Nanobody variants against a cold-shock protein

The target is a cold-shock protein from unclassified Deltaproteobacteria.

Target sequence: MSKRVGRIRWFNAQKGYGFVLEDGQEDDIFLHYSAIQSPGYKVLEQGQRVVFWLEATDKGPVAHDVVPIEED

Starting nanobody, numbered sequentially along its chain: QVQLQESGGGLVQAGGSLRLSCAASEHIDSFSAVGWFRQAPGKEREFVAAIDIDPGTTYYADSVKGRFTISRDNAKRTQYLQMSSLKPEDTAVYYCAALDFYDDGGDYDWRIYWGQGTQVTVSS

The predicted pose of the binder on its target:
């Protein structure tokens, strides 16, 4: 599998979930905080650029190994 | 078991306003989040707006920021999308959605419930 690039749609740090939008796509991808691979605090803000692996599930797509990356 | 039904769609002139309603079989505040998506002909469904119920933060797609407002009335079991300054590009079927999220110490589950859709057509 190749990694995907996208941006955080929104993320609720208190509940530990949110959604990612892959670049060039329109479907939201579910994100649980346990999938975030960032040193330190696992908080992602709306619009944060990320790379991730996508898993198709019977409930919809889920992001794994989510790593924040810098703008361009 | 969870049921959502949109209403309020229709034909409106560019620059006009329209309010969509979504009646739910449960109180809105019993969900983790509620929101709206839309699908234009020949395109995939795209995010429009959401309320993260606790603490109540709202989120919008960039294309609708400043023009659309999401809200809810928990007592009426209804969420709303107030659309203003409408453009032909807003023409789509609009779907309401509700999310249940459960986190049990690292095991988690979620469900997304969808309405049937309501057509909004914005004439130029």
């Amino acid at each position: 599998m190749s990694k995907r690039v996208g941006r955080i749609r929104w993320f609720n740090a208190q509940k530990g979930y949110g959604f990612v939008l892959e670049d060039g796509q329109e479907d939201d991808i579910f994100l649980h905080y346990s999938a975030i691979q960032s040193p330190g605090y696992k908080v992602l803000e709306q619009g944060q650029r990320v790379v991730f692996w996508l898993e198709a599930t019977d409930k919809g797509p889920v992001a794994h190994d989510v790593v924040p990356i810098e703008e361009d | 078991q969870v049921q959502l039904q949109e209403s309020g769609g229709g034909l409106v002139q560019a620059g006009g306003s329209l309010r969509l309603s979504c009646a739910a079989s449960e109180h809105i505040d019993s969900f983790s989040a509620v929101g709206w998506f839309r699908q234009a002909p020949g395109k995939e469904r795209e995010f429009v707006a959401a309320i993260d119920i606790d603490p109540g933060t709202t989120y919008y797609a960039d294309s609708v920021k400043g023009r659309f407002t999401i809200s809810r009335d928990n007592a009426k079991r209804t969420q709303y999308l107030q659309m203003s300054s409408l453009k032909p590009e807003d023409t789509a079927v609009y779907y309401c959605a509700a999310l249940d999220f459960y986190d049990d110490g690292g095991d988690y589950d979620w469900r997304i419930y969808w309405g049937q859709g309501t057509q909004v057509t914005v004439s130029s």

All structures and effects on binding described here come from computation, and none from experiment.

The first variant, p.Asp52Tyr/p.Asp103Lys, is predicted to bind worse than the starting design, our initial incumbent. The binder's Asp52, in CDR2, lies against target Trp10 and Asn12, hydrogen-bonds to Asn12 and forms a salt bridge with Lys15. Asp103, in CDR3, only grazes target Lys15, His32 and Tyr33. Tyrosine cannot make the salt bridge, and lysine may bring like charges together, but the variant cannot be placed reliably on the target, so these explanations are inferences.

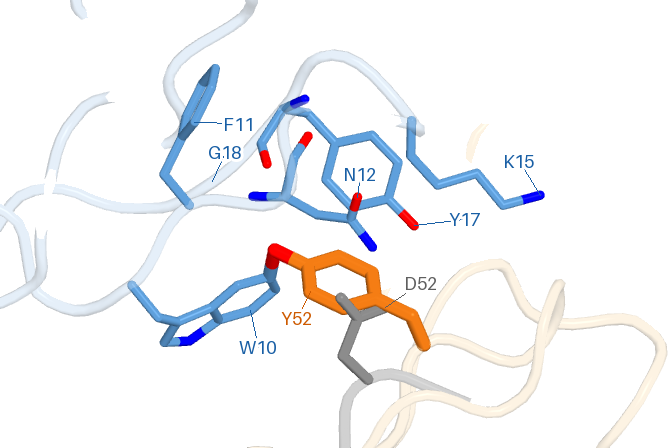
The p.Asp52Tyr site beside target Trp10, Asn12, Lys15 and Tyr17, with the old side chain gray, the new one orange and target residues blue. In every panel, a dashed line is a polar contact in that particular model; the discussion ignores those that don't recur across predictions.

Compared with the incumbent, p.Asp52Phe/p.Phe101Met shows a predicted loss of affinity. The binder's Phe101, in CDR3, rests on target Tyr17, Phe30 and His32. Methionine is hydrophobic but offers these rings no flat face, while phenylalanine at 52 has neither charge nor hydrogen-bonding groups. The binding mode becomes uncertain, and either mutation could be responsible.

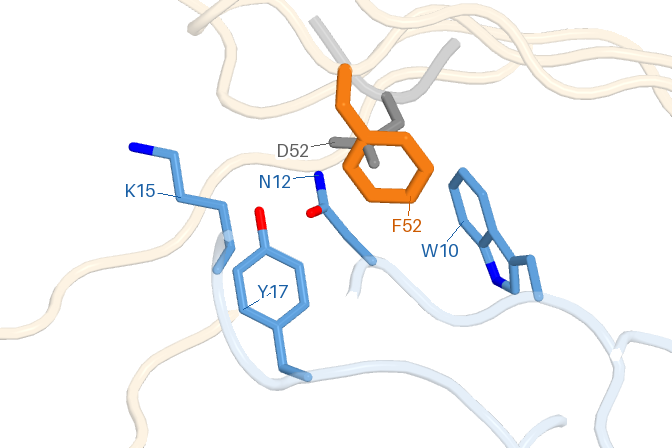
The p.Asp52Phe site with target Trp10, Asn12, Lys15 and Tyr17.

On this prediction, p.Asp103Tyr/p.Tyr108Asn would weaken binding. The binder's Tyr108, also in CDR3, sits against target Phe30 and His32. A short, polar asparagine would probably cover less of them, and tyrosine adds bulk at the edge of the site. No dependable arrangement emerges to confirm this.

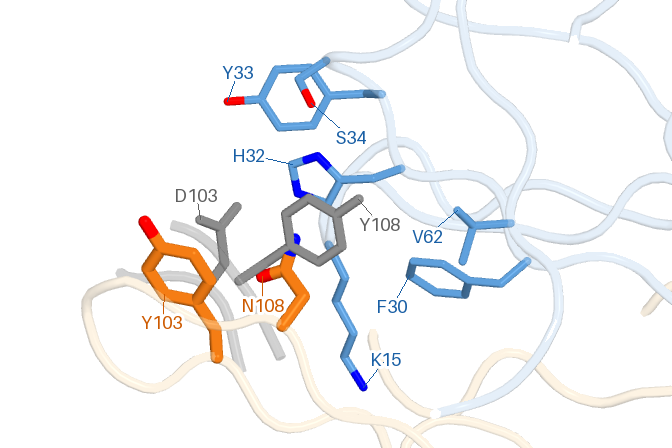
The p.Asp103Tyr/p.Tyr108Asn sites near target Lys15, Phe30, His32 and Tyr33.

Binding with p.Phe101Leu/p.Tyr108Arg is computed to be poorer than the incumbent's. Both binder rings that meet target Phe30 and His32 are removed together. The new contacts are unresolved, but leucine and arginine plausibly match this aromatic surface less well.

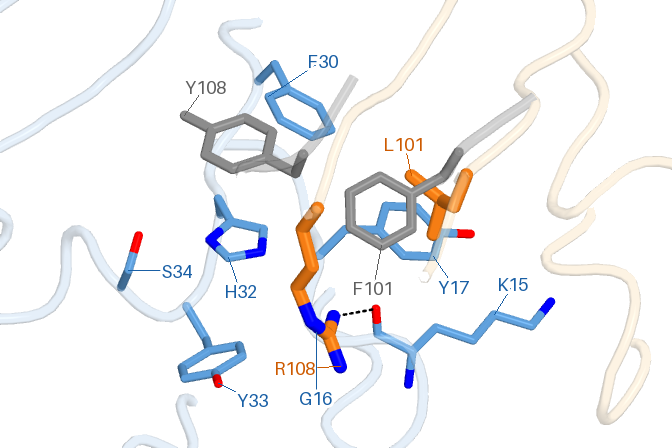
The p.Phe101Leu/p.Tyr108Arg sites with target Tyr17, Phe30 and His32.

Relative to the incumbent, p.Asp103Glu/p.Asp109Phe loses predicted affinity. The first mutation keeps the charge and adds one methylene. The second removes the CDR3 carboxylate that pairs with target Lys59. That is the more drastic change and the likelier cause, although the variant has no trustworthy placement.

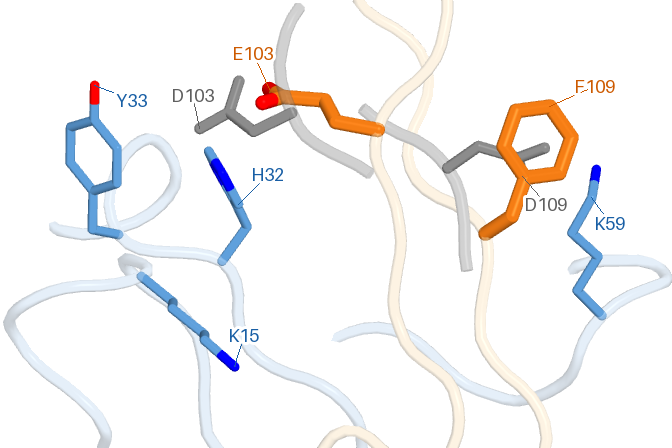
The p.Asp103Glu/p.Asp109Phe sites with target Lys15, His32, Tyr33 and Lys59.

The model expects p.Asp54Glu/p.Tyr108His to make binding weaker. The binder's Asp54, in CDR2, has a hydrogen bond involving backbone with target Asn12, and glutamate preserves its charge. Histidine at 108 offers target Phe30 and His32 a smaller, more polar ring. With the geometry in doubt, we cannot separate the two effects.

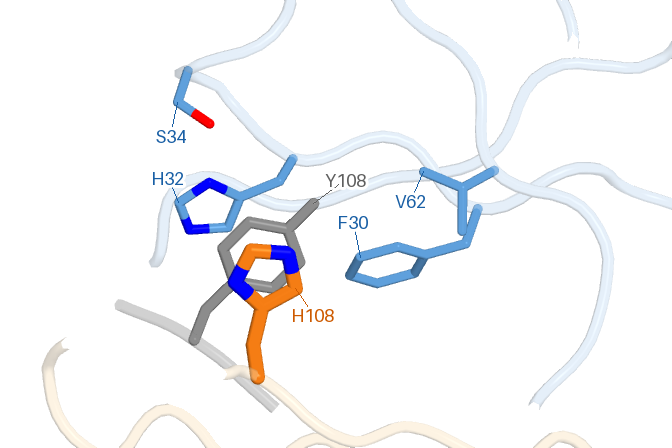
The p.Tyr108His site with target Phe30, His32, Ser34 and Val62.

Predicted binding of p.Tyr59Asn/p.Ile112Ala falls below that of the incumbent. The binder's Tyr59, in CDR2, leans on target Trp10 and Gln46, while Ile112, in CDR3, just reaches target Phe19. Both replacements are smaller and may leave these target rings less covered. The complex is too uncertain to tell.

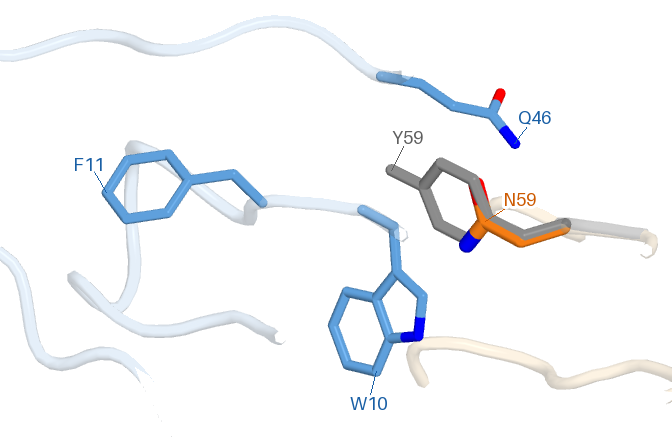
The p.Tyr59Asn site, superimposed on the earlier design's pose, with target Trp10, Phe11 and Gln46.

Against the incumbent, p.Ser32Gly/p.Asp109Asn shows a drop in computed affinity. The binder's Ser32, in CDR1, touches target Tyr17 and has a backbone hydrogen bond with Lys15. Glycine removes the side chain and may loosen the loop. Asparagine at 109 keeps aspartate's shape without its charge. No clear binding mode results, but both variants at 109 fit the idea that pairing with target Lys59 matters.

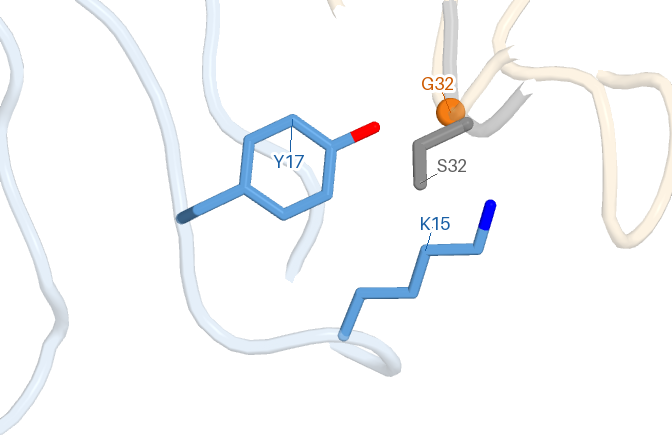
The p.Ser32Gly site with target Lys15 and Tyr17.

By this calculation, p.Asp52Ser/p.Trp110Glu would loosen binding. The binder's Trp110, in CDR3, lies on target Phe30, Lys59 and Val62. Glutamate might suit the lysine but is a poor partner for the two nonpolar residues, and serine at 52 gives up a charge. Where this variant would sit is unclear.

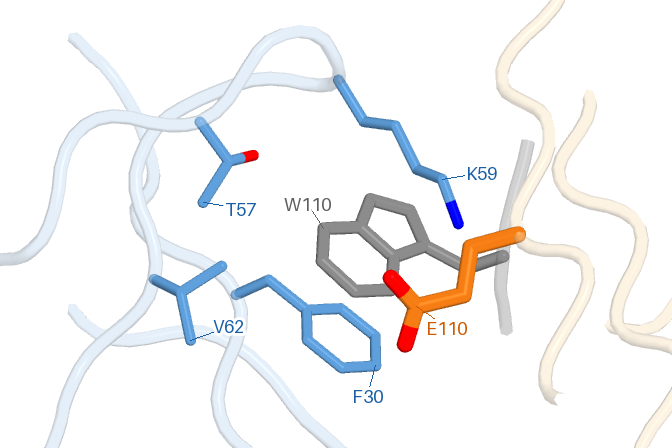
The p.Trp110Glu site, overlaid on the earlier design's pose, with target Phe30, Thr57, Lys59 and Val62.

Modelled binding of p.Asp52Met/p.Trp110Met is worse than the incumbent's, again without a reliable placement. Methionine keeps binder position 110 hydrophobic but lacks the breadth of an indole. Position 52 also loses its polar contacts, so the result only suggests that shape matters at 110.

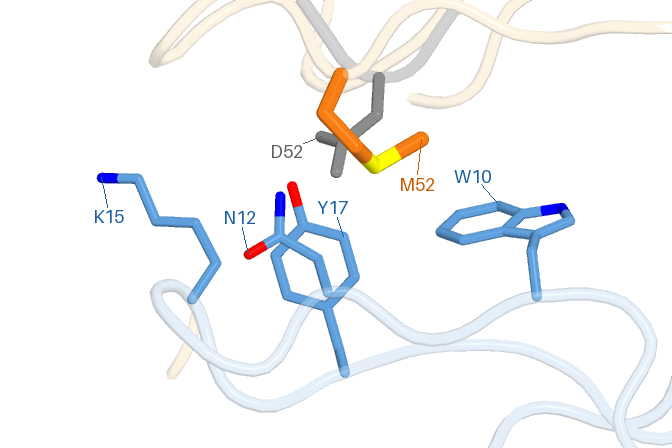
The p.Asp52Met site with target Trp10, Asn12, Lys15 and Tyr17.

Compared with the incumbent, p.Val34Leu/p.Ile112Trp shows a predicted gain in affinity. Binder position 34, in CDR1, has no consistent target contact before or after. Where Ile112 only brushed target Phe19, Trp112 packs against both Phe19 and Trp10. The binder's Phe47 and Ala50 now also meet Trp10, and its Tyr59 hydrogen-bonds to the backbone of target Phe11.

In exchange, binder Ser32 loses its hydrogen bond with target Lys15, and Asp52 loses both its Trp10 contact and its salt bridge. That salt bridge is therefore dispensable in this setting. Fuller coverage of the target's rings probably outweighs the losses, though Leu34 could contribute indirectly. Both mutations enter the incumbent.

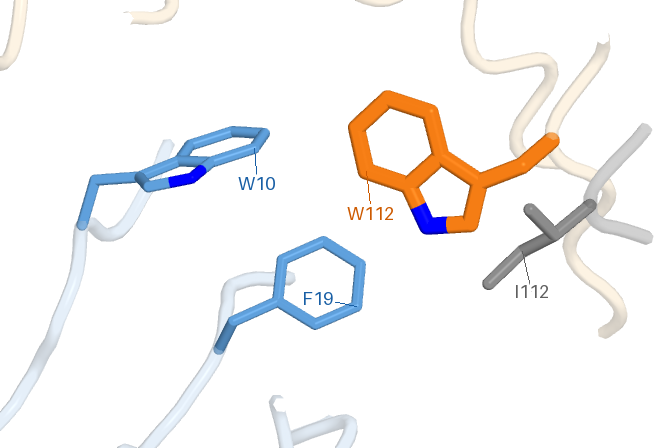
The p.Ile112Trp site with target Trp10 and Phe19.

On this prediction, p.Ala50Val/p.Asp54Glu would strengthen binding. Valine keeps the contact of binder position 50, in CDR2, with target Trp10 and offers more nonpolar surface. Asp54 by now only skims target Asn12 and Gln14, whereas Glu54 restores the backbone hydrogen bond with Asn12. The same glutamate was in a poorer variant earlier, so its companion mutation or the changed background seems to matter. Both mutations are carried forward.

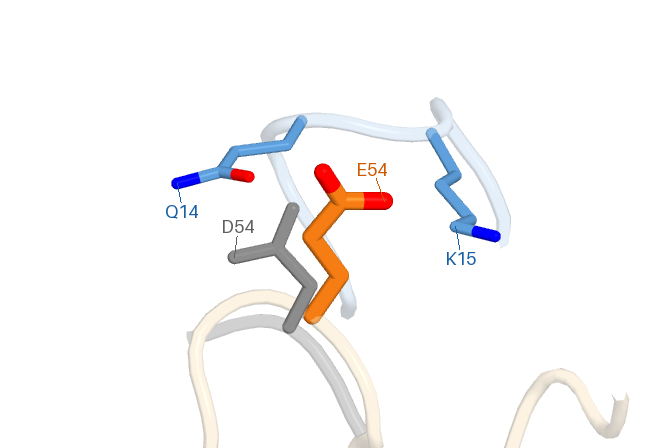
The p.Asp54Glu site with target Gln14 and Lys15.

Binding with p.Glu54Trp/p.Tyr108His is predicted to be worse than the new incumbent's. The binder's Trp54 keeps the backbone bond with target Asn12 and adds packing on Gln14. His108 retains target Phe30 and His32, adding a hydrogen bond to His32 and a backbone one with Lys59. However, binder Asp52 loses its bond to Asn12, and position 54 its charge. The contacts do not clearly explain the decline, and added hydrogen bonds evidently guarantee nothing. The incumbent stays.

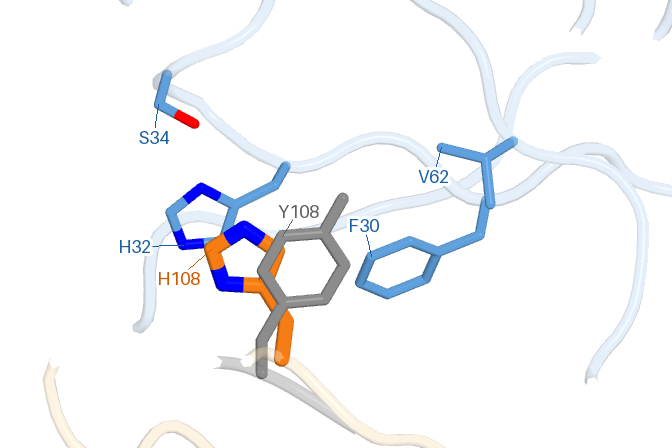
The p.Tyr108His site with target Phe30, His32, Ser34 and Val62.

Relative to the incumbent, p.Phe101Tyr/p.Asp103Trp shows essentially no change in predicted affinity. The binder's Tyr101 keeps phenylalanine's packing on target Lys15, Tyr17, Phe30 and His32, and gains hydrogen bonds to His32 and the Lys15 backbone. Asp103, which hydrogen-bonds to His32 in the incumbent, gives way to a tryptophan that packs against it. The changes may offset each other or each be neutral. Neither is kept.

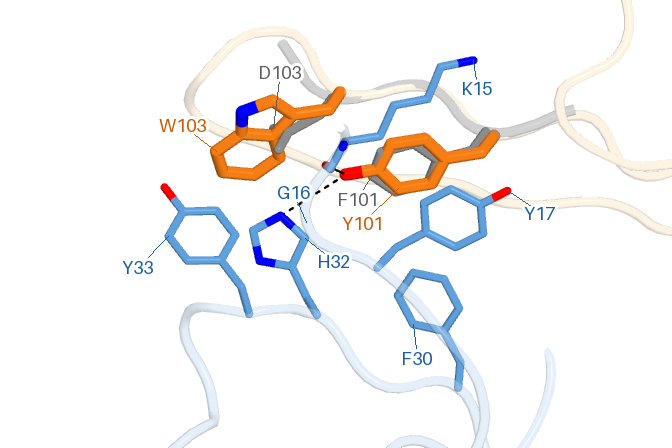
The p.Phe101Tyr/p.Asp103Trp sites with target Lys15, Tyr17, Phe30 and His32.

The model expects p.Asp103Pro/p.Trp110Tyr to make binding far weaker, and gives no credible placement. In the incumbent, binder Trp110 spans target Phe19, Phe30, Lys59, Gly60 and Val62, a patch that tyrosine may be too small to cover. Proline also removes the side-chain bond from binder position 103 to target His32 and may distort CDR3. Both mutations are dropped.

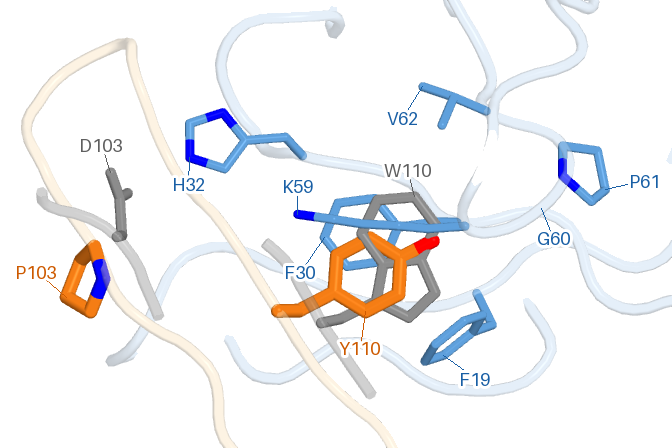
The p.Asp103Pro/p.Trp110Tyr sites with target Phe19, Phe30, His32, Lys59 and Val62.

Computed binding of p.Thr57Asn/p.Tyr102Thr is better than the incumbent's. Neither binder position, 57 in CDR2 or 102 in CDR3, contacts the target consistently before or after, and binder Asp52 even loses its hydrogen bond to target Asn12. The contacts do not explain the gain, which might arise from loop conformation. This variant becomes the incumbent.

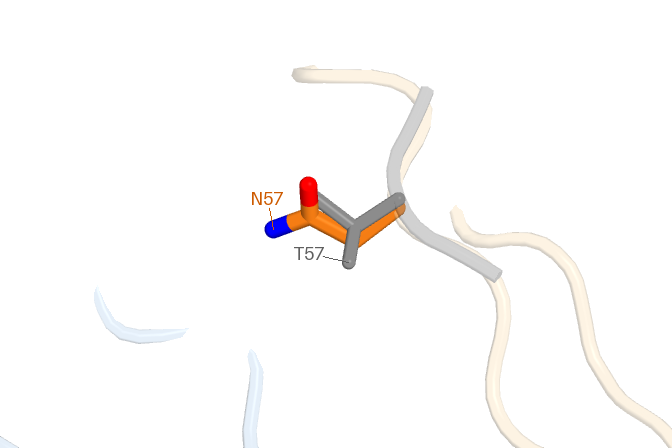
The p.Thr57Asn site, with no target residue near enough to draw.

Against this incumbent, p.Leu99Met/p.Trp112Tyr shows a large predicted loss of affinity. In CDR3, the binder's Met99 keeps leucine's contacts with target Trp10, Tyr17 and Phe19. Tyr112 keeps Phe19 and gains a hydrogen bond to target Asp28, and binder Tyr108 gains a backbone bond with Lys59. Yet both position 112 and framework Phe47 lose target Trp10. Uncovering that ring is the likeliest cause, although methionine may share the cost. The incumbent stays.

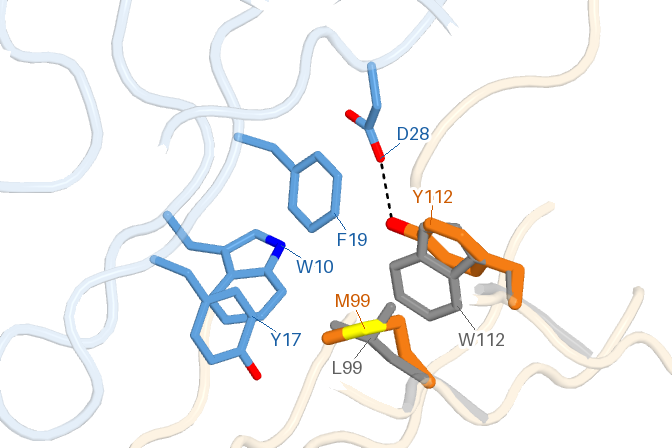
The p.Leu99Met/p.Trp112Tyr sites with target Trp10, Tyr17, Phe19 and Asp28.

The best design overall is thus p.Val34Leu/p.Ala50Val/p.Asp54Glu/p.Thr57Asn/p.Tyr102Thr/p.Ile112Trp. It is predicted to bind far better than the starting nanobody, with moderate confidence in the modelled interface.

Final sequence: QVQLQESGGGLVQAGGSLRLSCAASEHIDSFSALGWFRQAPGKEREFVAVIDIEPGNTYYADSVKGRFTISRDNAKRTQYLQMSSLKPEDTAVYYCAALDFTDDGGDYDWRWYWGQGTQVTVSS

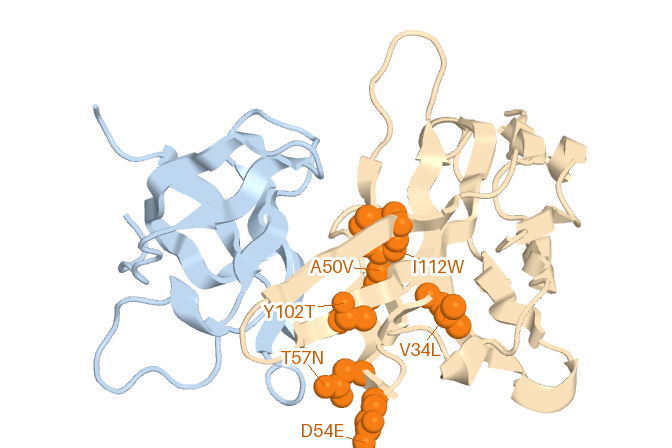
The whole final complex, with the target pale blue, the binder pale orange and side chains that differ from the start as orange spheres.

The predictions favor a binder that covers the target's exposed aromatic residues broadly. Target Trp10 is surrounded by binder Ala33, Phe47, Val50, Tyr59, Leu99 and Trp112, and tryptophan at 112 reaches both Trp10 and Phe19 where isoleucine and tyrosine do not. Around target Tyr17, Phe30 and His32, the favored residues are phenylalanine or perhaps tyrosine at binder position 101, tyrosine at 108 and tryptophan at 110.

At the margins, the predictions favor acidic partners for the target's lysines: binder Asp109 for Lys59, and Glu54, which in the final model pairs with Lys15 and hydrogen-bonds to Gln14 and Asn12. Binder Asp52 is best retained, since every variant replacing it fares worse, although its polar bonds prove dispensable. Framework Glu44 and Glu46 remain near target Asp27 and Glu26, a possible repulsion that no variant tests.

The changes to avoid, on these predictions, are shrinking the binder's contacting rings, neutralizing position 109 and trading coverage of target Trp10 for hydrogen bonds. Because every variant carries two mutations, these preferences for single positions remain inferences.